The target is an acylphosphatase from Acidobacteriota, with this sequence: MSAYRYFVKGRVQGVGYRYFVLQEAEALGIAGFARNLPDGRVEVVAEGPDEALGRFEDRLRQGPAFATVSTVERVDSAPRGDAGFHIR

The starting binder is a nanobody, numbered sequentially along its chain: EVQLLESGGGLVQPGGSLRLSCAASGFTFSKQIMSWVRQAPGKGPEWVSAISRKGTETDYADSVKGRFTISRDNSKNTLYLQMNSLRAEDTAVYYCAKLGYIGGRYEYYRGQGTLVTVSS

Every structure and binding effect described here is predicted by computation, and none is measured in a laboratory.

Q: We begin with E57L, in the binder's CDR2, where E57 makes a backbone hydrogen bond to the target's Y19. Would you expect this mutation to keep, gain or lose binding?

A: It is predicted to keep about the same binding. L57 rests against Y19 in place of the hydrogen bond, perhaps an even trade. The starting design remains our template, the best design so far, on which the next step builds.

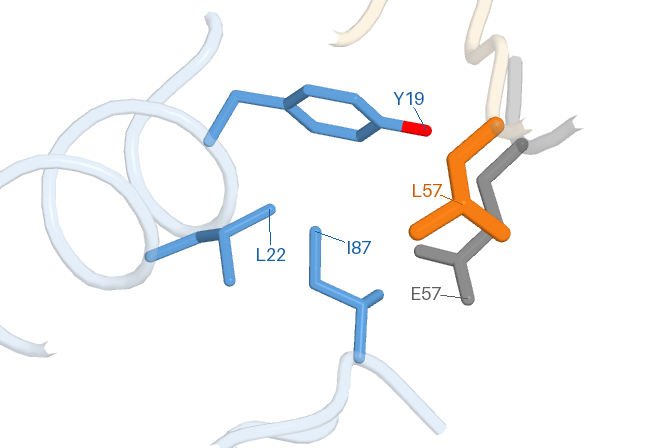
E57L, with the old side chain in gray, the new one in orange, and target residues Y19, L22 and I87 in blue. Here and below, any dashes link polar atoms that lie close in one sampled model; the description keeps to bonds found in a majority of the models.

Q: The binder's K54, also in CDR2, has no lasting contact with the target. Does K54R leave the target bound more firmly than the template does?

A: No, about as firmly, by prediction. Arginine finds no regular partner either, so exchanging these positive side chains probably matters little to the interface. We keep K54.

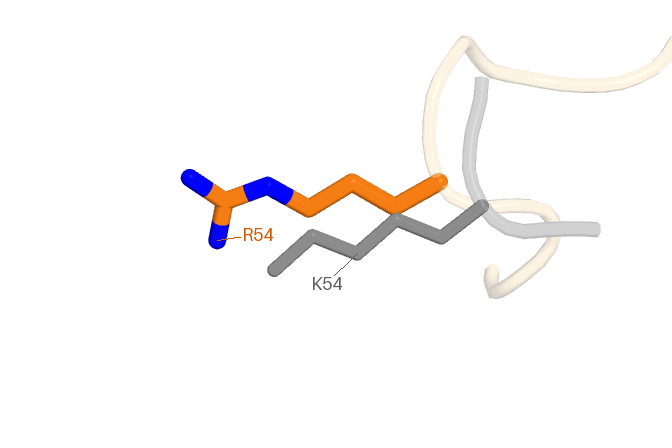
K54R, with no target residue near enough to be drawn.

Q: In the same loop, T58 makes a backbone hydrogen bond to the target's Y19. What does T58H do to the interaction?

A: It tightens the modelled interaction, and H58 joins the template. The backbone bond persists, and new contacts appear elsewhere: the binder's R53 leans on target E26, its E57 hydrogen-bonds to the backbone of target I87, and its L99 meets target P64. Histidine may therefore help indirectly, by adjusting how the binder sits.

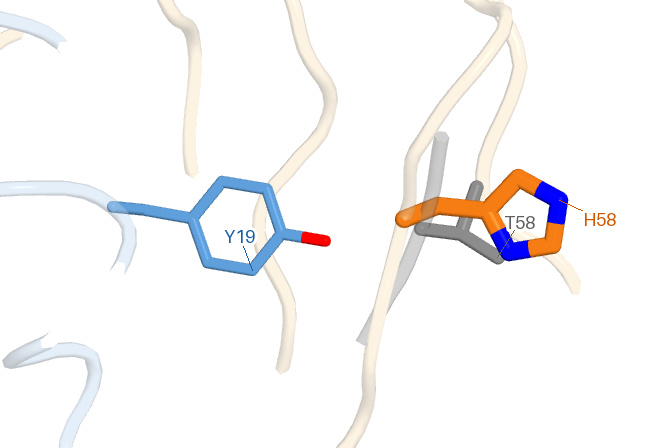
T58H beside the target's Y19.

Q: In CDR1, I33 lies against Y19, L22 and Q23 on a target helix. Is the I33V variant likely to keep, gain or lose binding?

A: It is predicted to gain a great deal, so V33 is carried forward. Valine touches all three residues and adds a backbone hydrogen bond to Q23, while the binder's L99 loses its own backbone bond to that residue. Being one carbon smaller, valine may let the helix settle closer without sacrificing nonpolar contact.

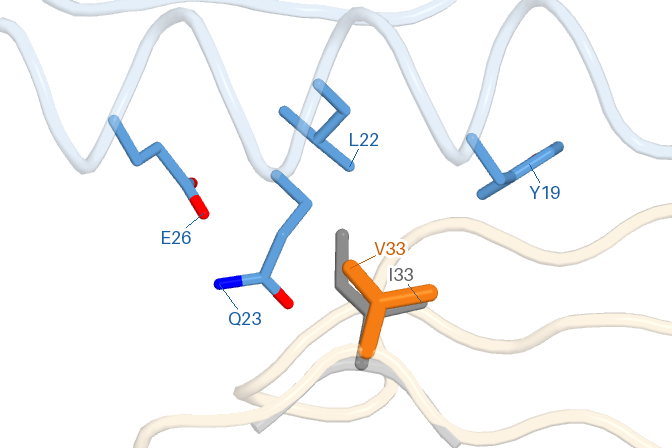
I33V among target residues Y19, L22, Q23 and E26.

Q: Turn to CDR3, where Y108 sits against A65 and F66 in a target loop. Does Y108M hold the target more firmly than the template?

A: No, far less firmly in the prediction, and Y108 stays. Methionine keeps F66 but lets go of A65, and the binder's Y106 loses a hydrogen bond to target R59. A flexible chain probably cannot cover this loop, or steady the neighboring part of CDR3, as a broad ring does.

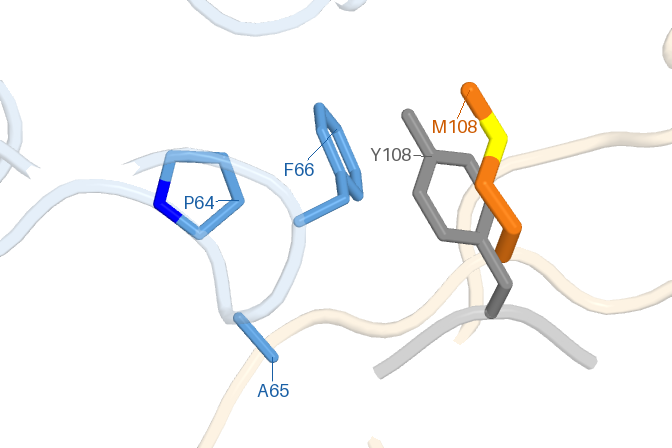
Y108M with target residues P64, A65 and F66.

Q: The binder's Y106 touches the target's F20, E24, R59 and Q62, and makes that hydrogen bond to R59. Can you say what Y106L does to the interaction?

A: It loosens the computed interaction, so we retain tyrosine. Leucine reaches only F20. It suits that hydrophobic neighbor, but seems to lack the length and the hydroxyl needed to engage the polar residues around it.

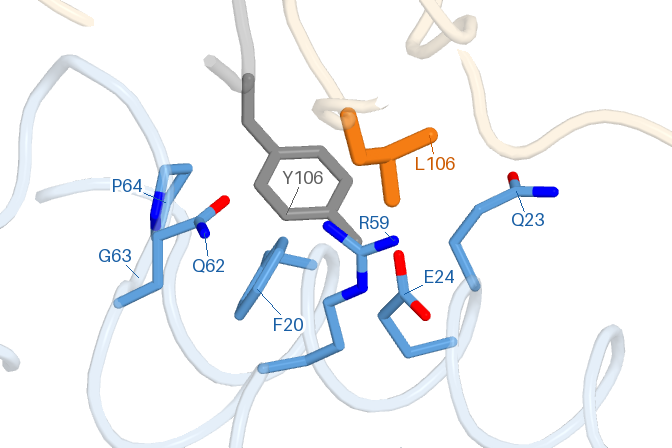
Y106L with nearby target residues, including F20, E24, R59 and Q62.

Q: Back in CDR2, H58 has its backbone hydrogen bond to the target's Y19. Should we expect H58R to keep, gain or lose binding?

A: The prediction is a loss, and histidine remains. Arginine makes the same backbone bond, so the contacts do not explain the difference.

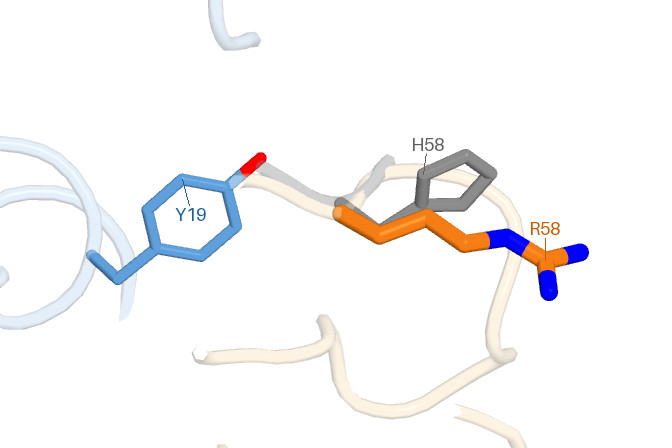
H58R next to the target's Y19.

Q: The binder's V33 contacts the target's Y19, L22 and Q23, with a backbone hydrogen bond to Q23. Is the target held more firmly after V33T?

A: No, it is predicted to be held less firmly, and the template keeps valine. Threonine preserves the backbone bond and the Y19 contact, but no longer nestles against L22 or Q23. The two side chains are similar in size, which suggests that this patch prefers a methyl group to a hydroxyl.

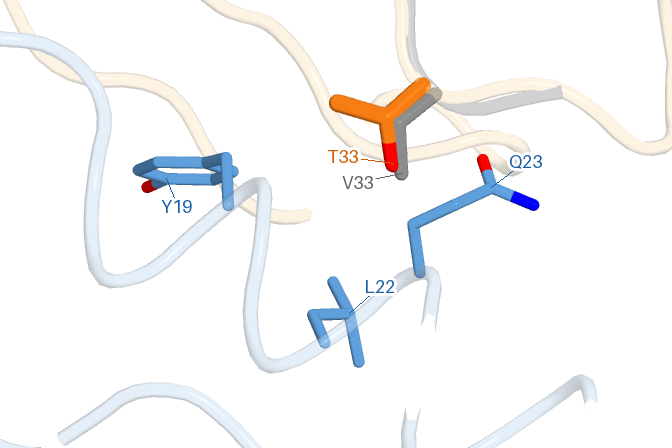
V33T with target residues Y19, L22 and Q23.

Q: This step returns to the binder's Y108, lying on the target's A65 and F66. What does Y108N do to the interaction?

A: It greatly loosens the predicted interaction and is set aside. Asparagine only grazes A65 and F66. The binder's V33 also loses contact with target L22, and its Y106 loses the hydrogen bond to target R59. Taken with methionine, this suggests that a large ring here supports the interface beyond its immediate neighbors.

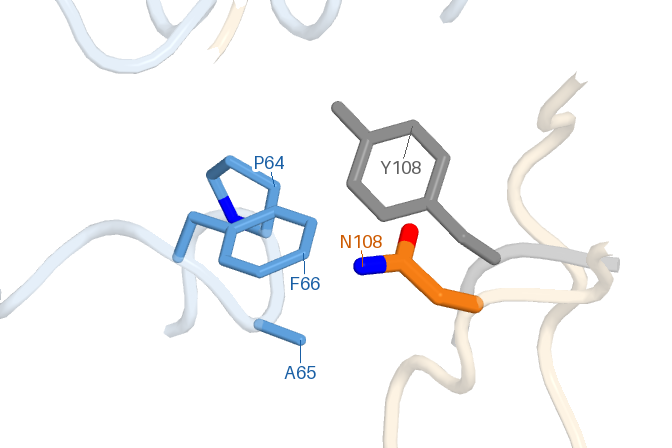
Y108N beside the target's P64, A65 and F66.

Q: In CDR3, L99 rests on the target's F20 and P64. Do you expect the L99W variant to keep, gain or lose binding?

A: It is expected to lose binding, so L99 stays. Tryptophan retains P64 and makes a backbone hydrogen bond to target Q23, but gives up F20. Its bulky rings may not fit where leucine does, and the added bond apparently does not compensate.

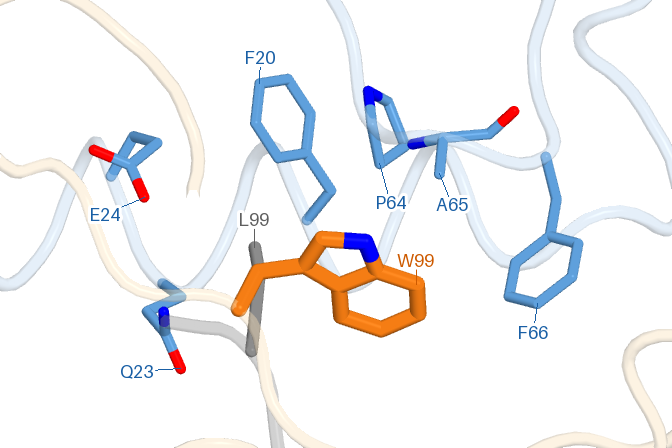
L99W with surrounding target residues, including F20, Q23 and P64.

Q: In the present template, the binder's E57 touches the target's H86 and I87 and hydrogen-bonds to the backbone of I87. Does E57L, made on this background, give a firmer hold?

A: No, the modelled hold is far weaker, and the template is unchanged. Leucine touches target Y19 and I87, but the H86 contact and the hydrogen bond are gone. The same mutation is about neutral in the first step, probably because glutamate has yet to make these contacts there. What a mutation costs depends on the design that receives it.

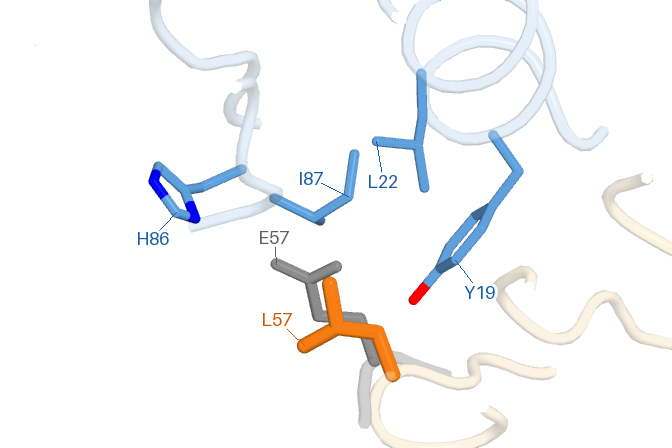
E57L among target residues Y19, L22, H86 and I87.

Q: Nearby in CDR2, D59 forms a salt bridge with the target's R18 and lies against its Y19. What happens to the interaction with D59W?

A: It loosens sharply in the prediction, and we keep D59. The variant cannot be placed on the target with confidence, so its contacts are unknown. Plausibly, tryptophan both deprives R18 of its negative partner and crowds a space suited to a short side chain.

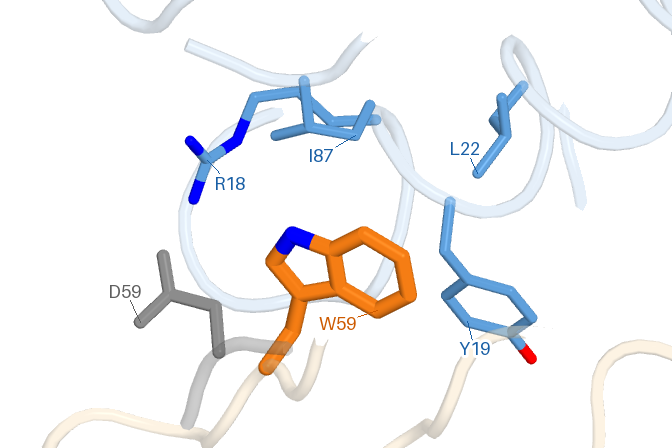
D59W with target residues R18, Y19, L22 and I87.

Q: Consider the binder's E57 again, touching the target's H86 and I87 and bonded to the I87 backbone. Is E57Y expected to keep, gain or lose binding?

A: A large gain is predicted, and Y57 enters the template. Tyrosine lies against target Y19, H86 and I87 and hydrogen-bonds to H86, while the binder's D59 gains a hydrogen bond to Y19. Tyrosine seems to combine what leucine and glutamate offer separately: a nonpolar surface for Y19 and a polar group for the loop carrying H86.

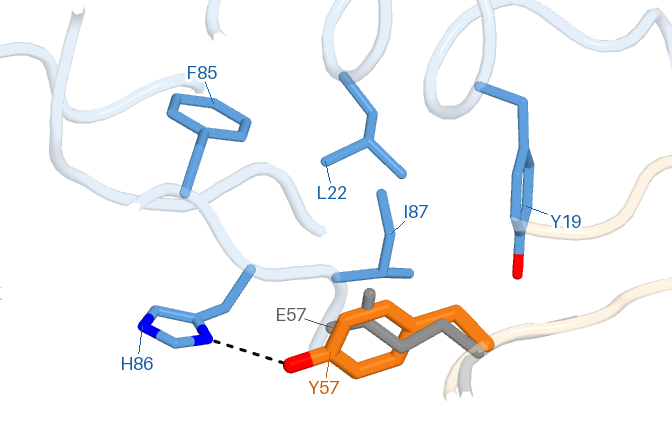
E57Y among target residues Y19, L22, F85, H86 and I87.

Q: The binder's G103, in CDR3, makes no consistent contact with the target. Does G103D leave the target more firmly bound?

A: No, the computed binding is about the same, and glycine stays. Aspartate finds no stable partner, probably because this position lies off the contact surface. The binder's L99 loses its contact with target P64, at little apparent cost.

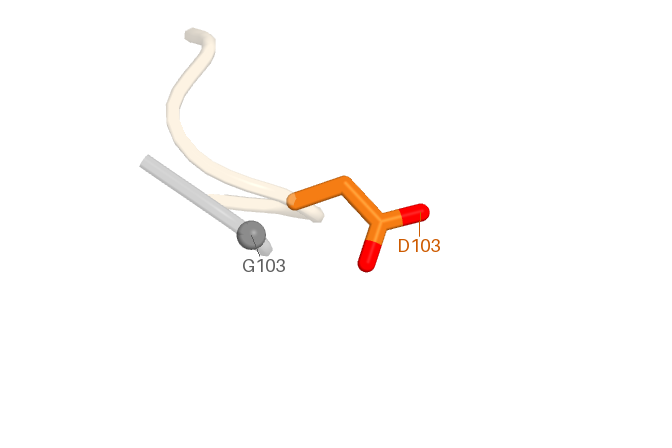
G103D, with no target residue close enough to show.

Q: Now take H58Y, where the binder's histidine makes a backbone hydrogen bond to the target's Y19. What does this mutation do to the interaction?

A: Nothing notable; the predicted interaction holds, and we stay with H58. Tyrosine makes the same backbone bond, as threonine and arginine do. A flat ring may suit this position, although the direct contacts do not reveal why.

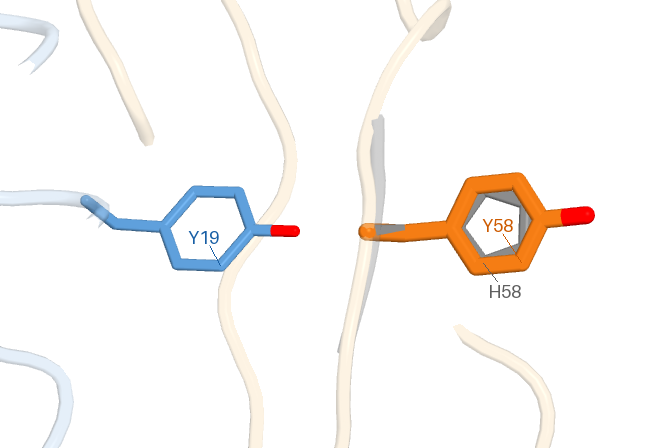
H58Y alongside the target's Y19.

Q: In CDR2, S52 only brushes the target's Y19 and L22. Would you expect S52M to keep, gain or lose binding?

A: It is predicted to lose a great deal, so serine remains. No reliable arrangement of the complex emerges, leaving no new contacts to inspect. Perhaps there is too little room for methionine, since a light contact need not mean a cavity waiting to be filled.

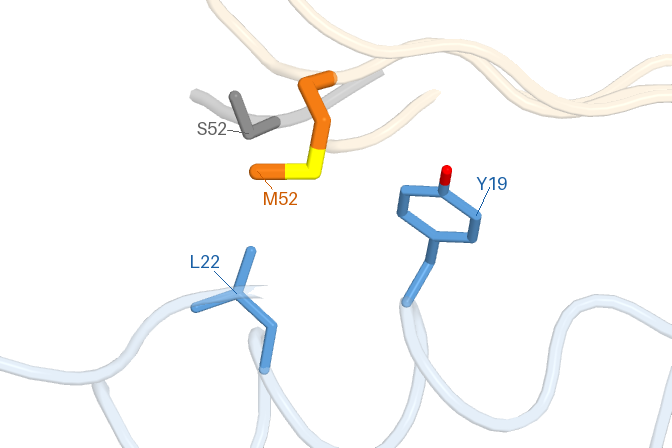
S52M near target residues Y19 and L22.

The best design overall carries I33V, E57Y and T58H. It is predicted to bind far better than the starting nanobody, and its interface is modelled with confidence.

Its sequence is: EVQLLESGGGLVQPGGSLRLSCAASGFTFSKQVMSWVRQAPGKGPEWVSAISRKGTYHDYADSVKGRFTISRDNSKNTLYLQMNSLRAEDTAVYYCAKLGYIGGRYEYYRGQGTLVTVSS

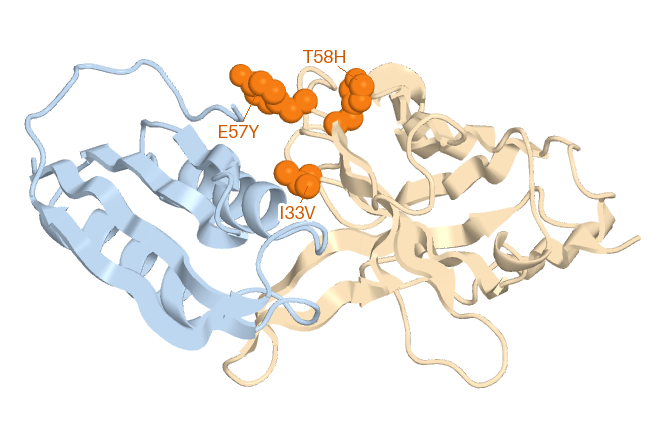
The whole final complex, with the target in pale blue, the binder in pale orange, and the side chains changed by I33V, E57Y and T58H as orange spheres.

So what does this target want from a binder? Around its helix bearing R18, Y19, L22 and Q23, the predictions favor a small nonpolar valine at binder position 33 and an aspartate at 59 to pair with R18. They favor tyrosine at 57, spanning target Y19, H86 and I87, and histidine or tyrosine at 58. In CDR3, they prefer leucine at 99 against target F20 and P64, tyrosine at 106 reaching from target F20 to R59, and tyrosine at 108 over target A65 and F66.

The modelled interface also includes a salt bridge from binder R53 to target E26, the binder's framework residues V37 and P45 against target F66, and its W47 against target G14, V15 and G16, though no step tests alternatives there.

The predictions argue against added bulk at binder positions 52, 59 and 99, a polar side chain at 33, arginine at 58, leucine at 57 once that position engages the target's H86 and I87, and removal of the rings at 106 and 108. The mutations tried at 54 and 103, away from the contacts, make little predicted difference.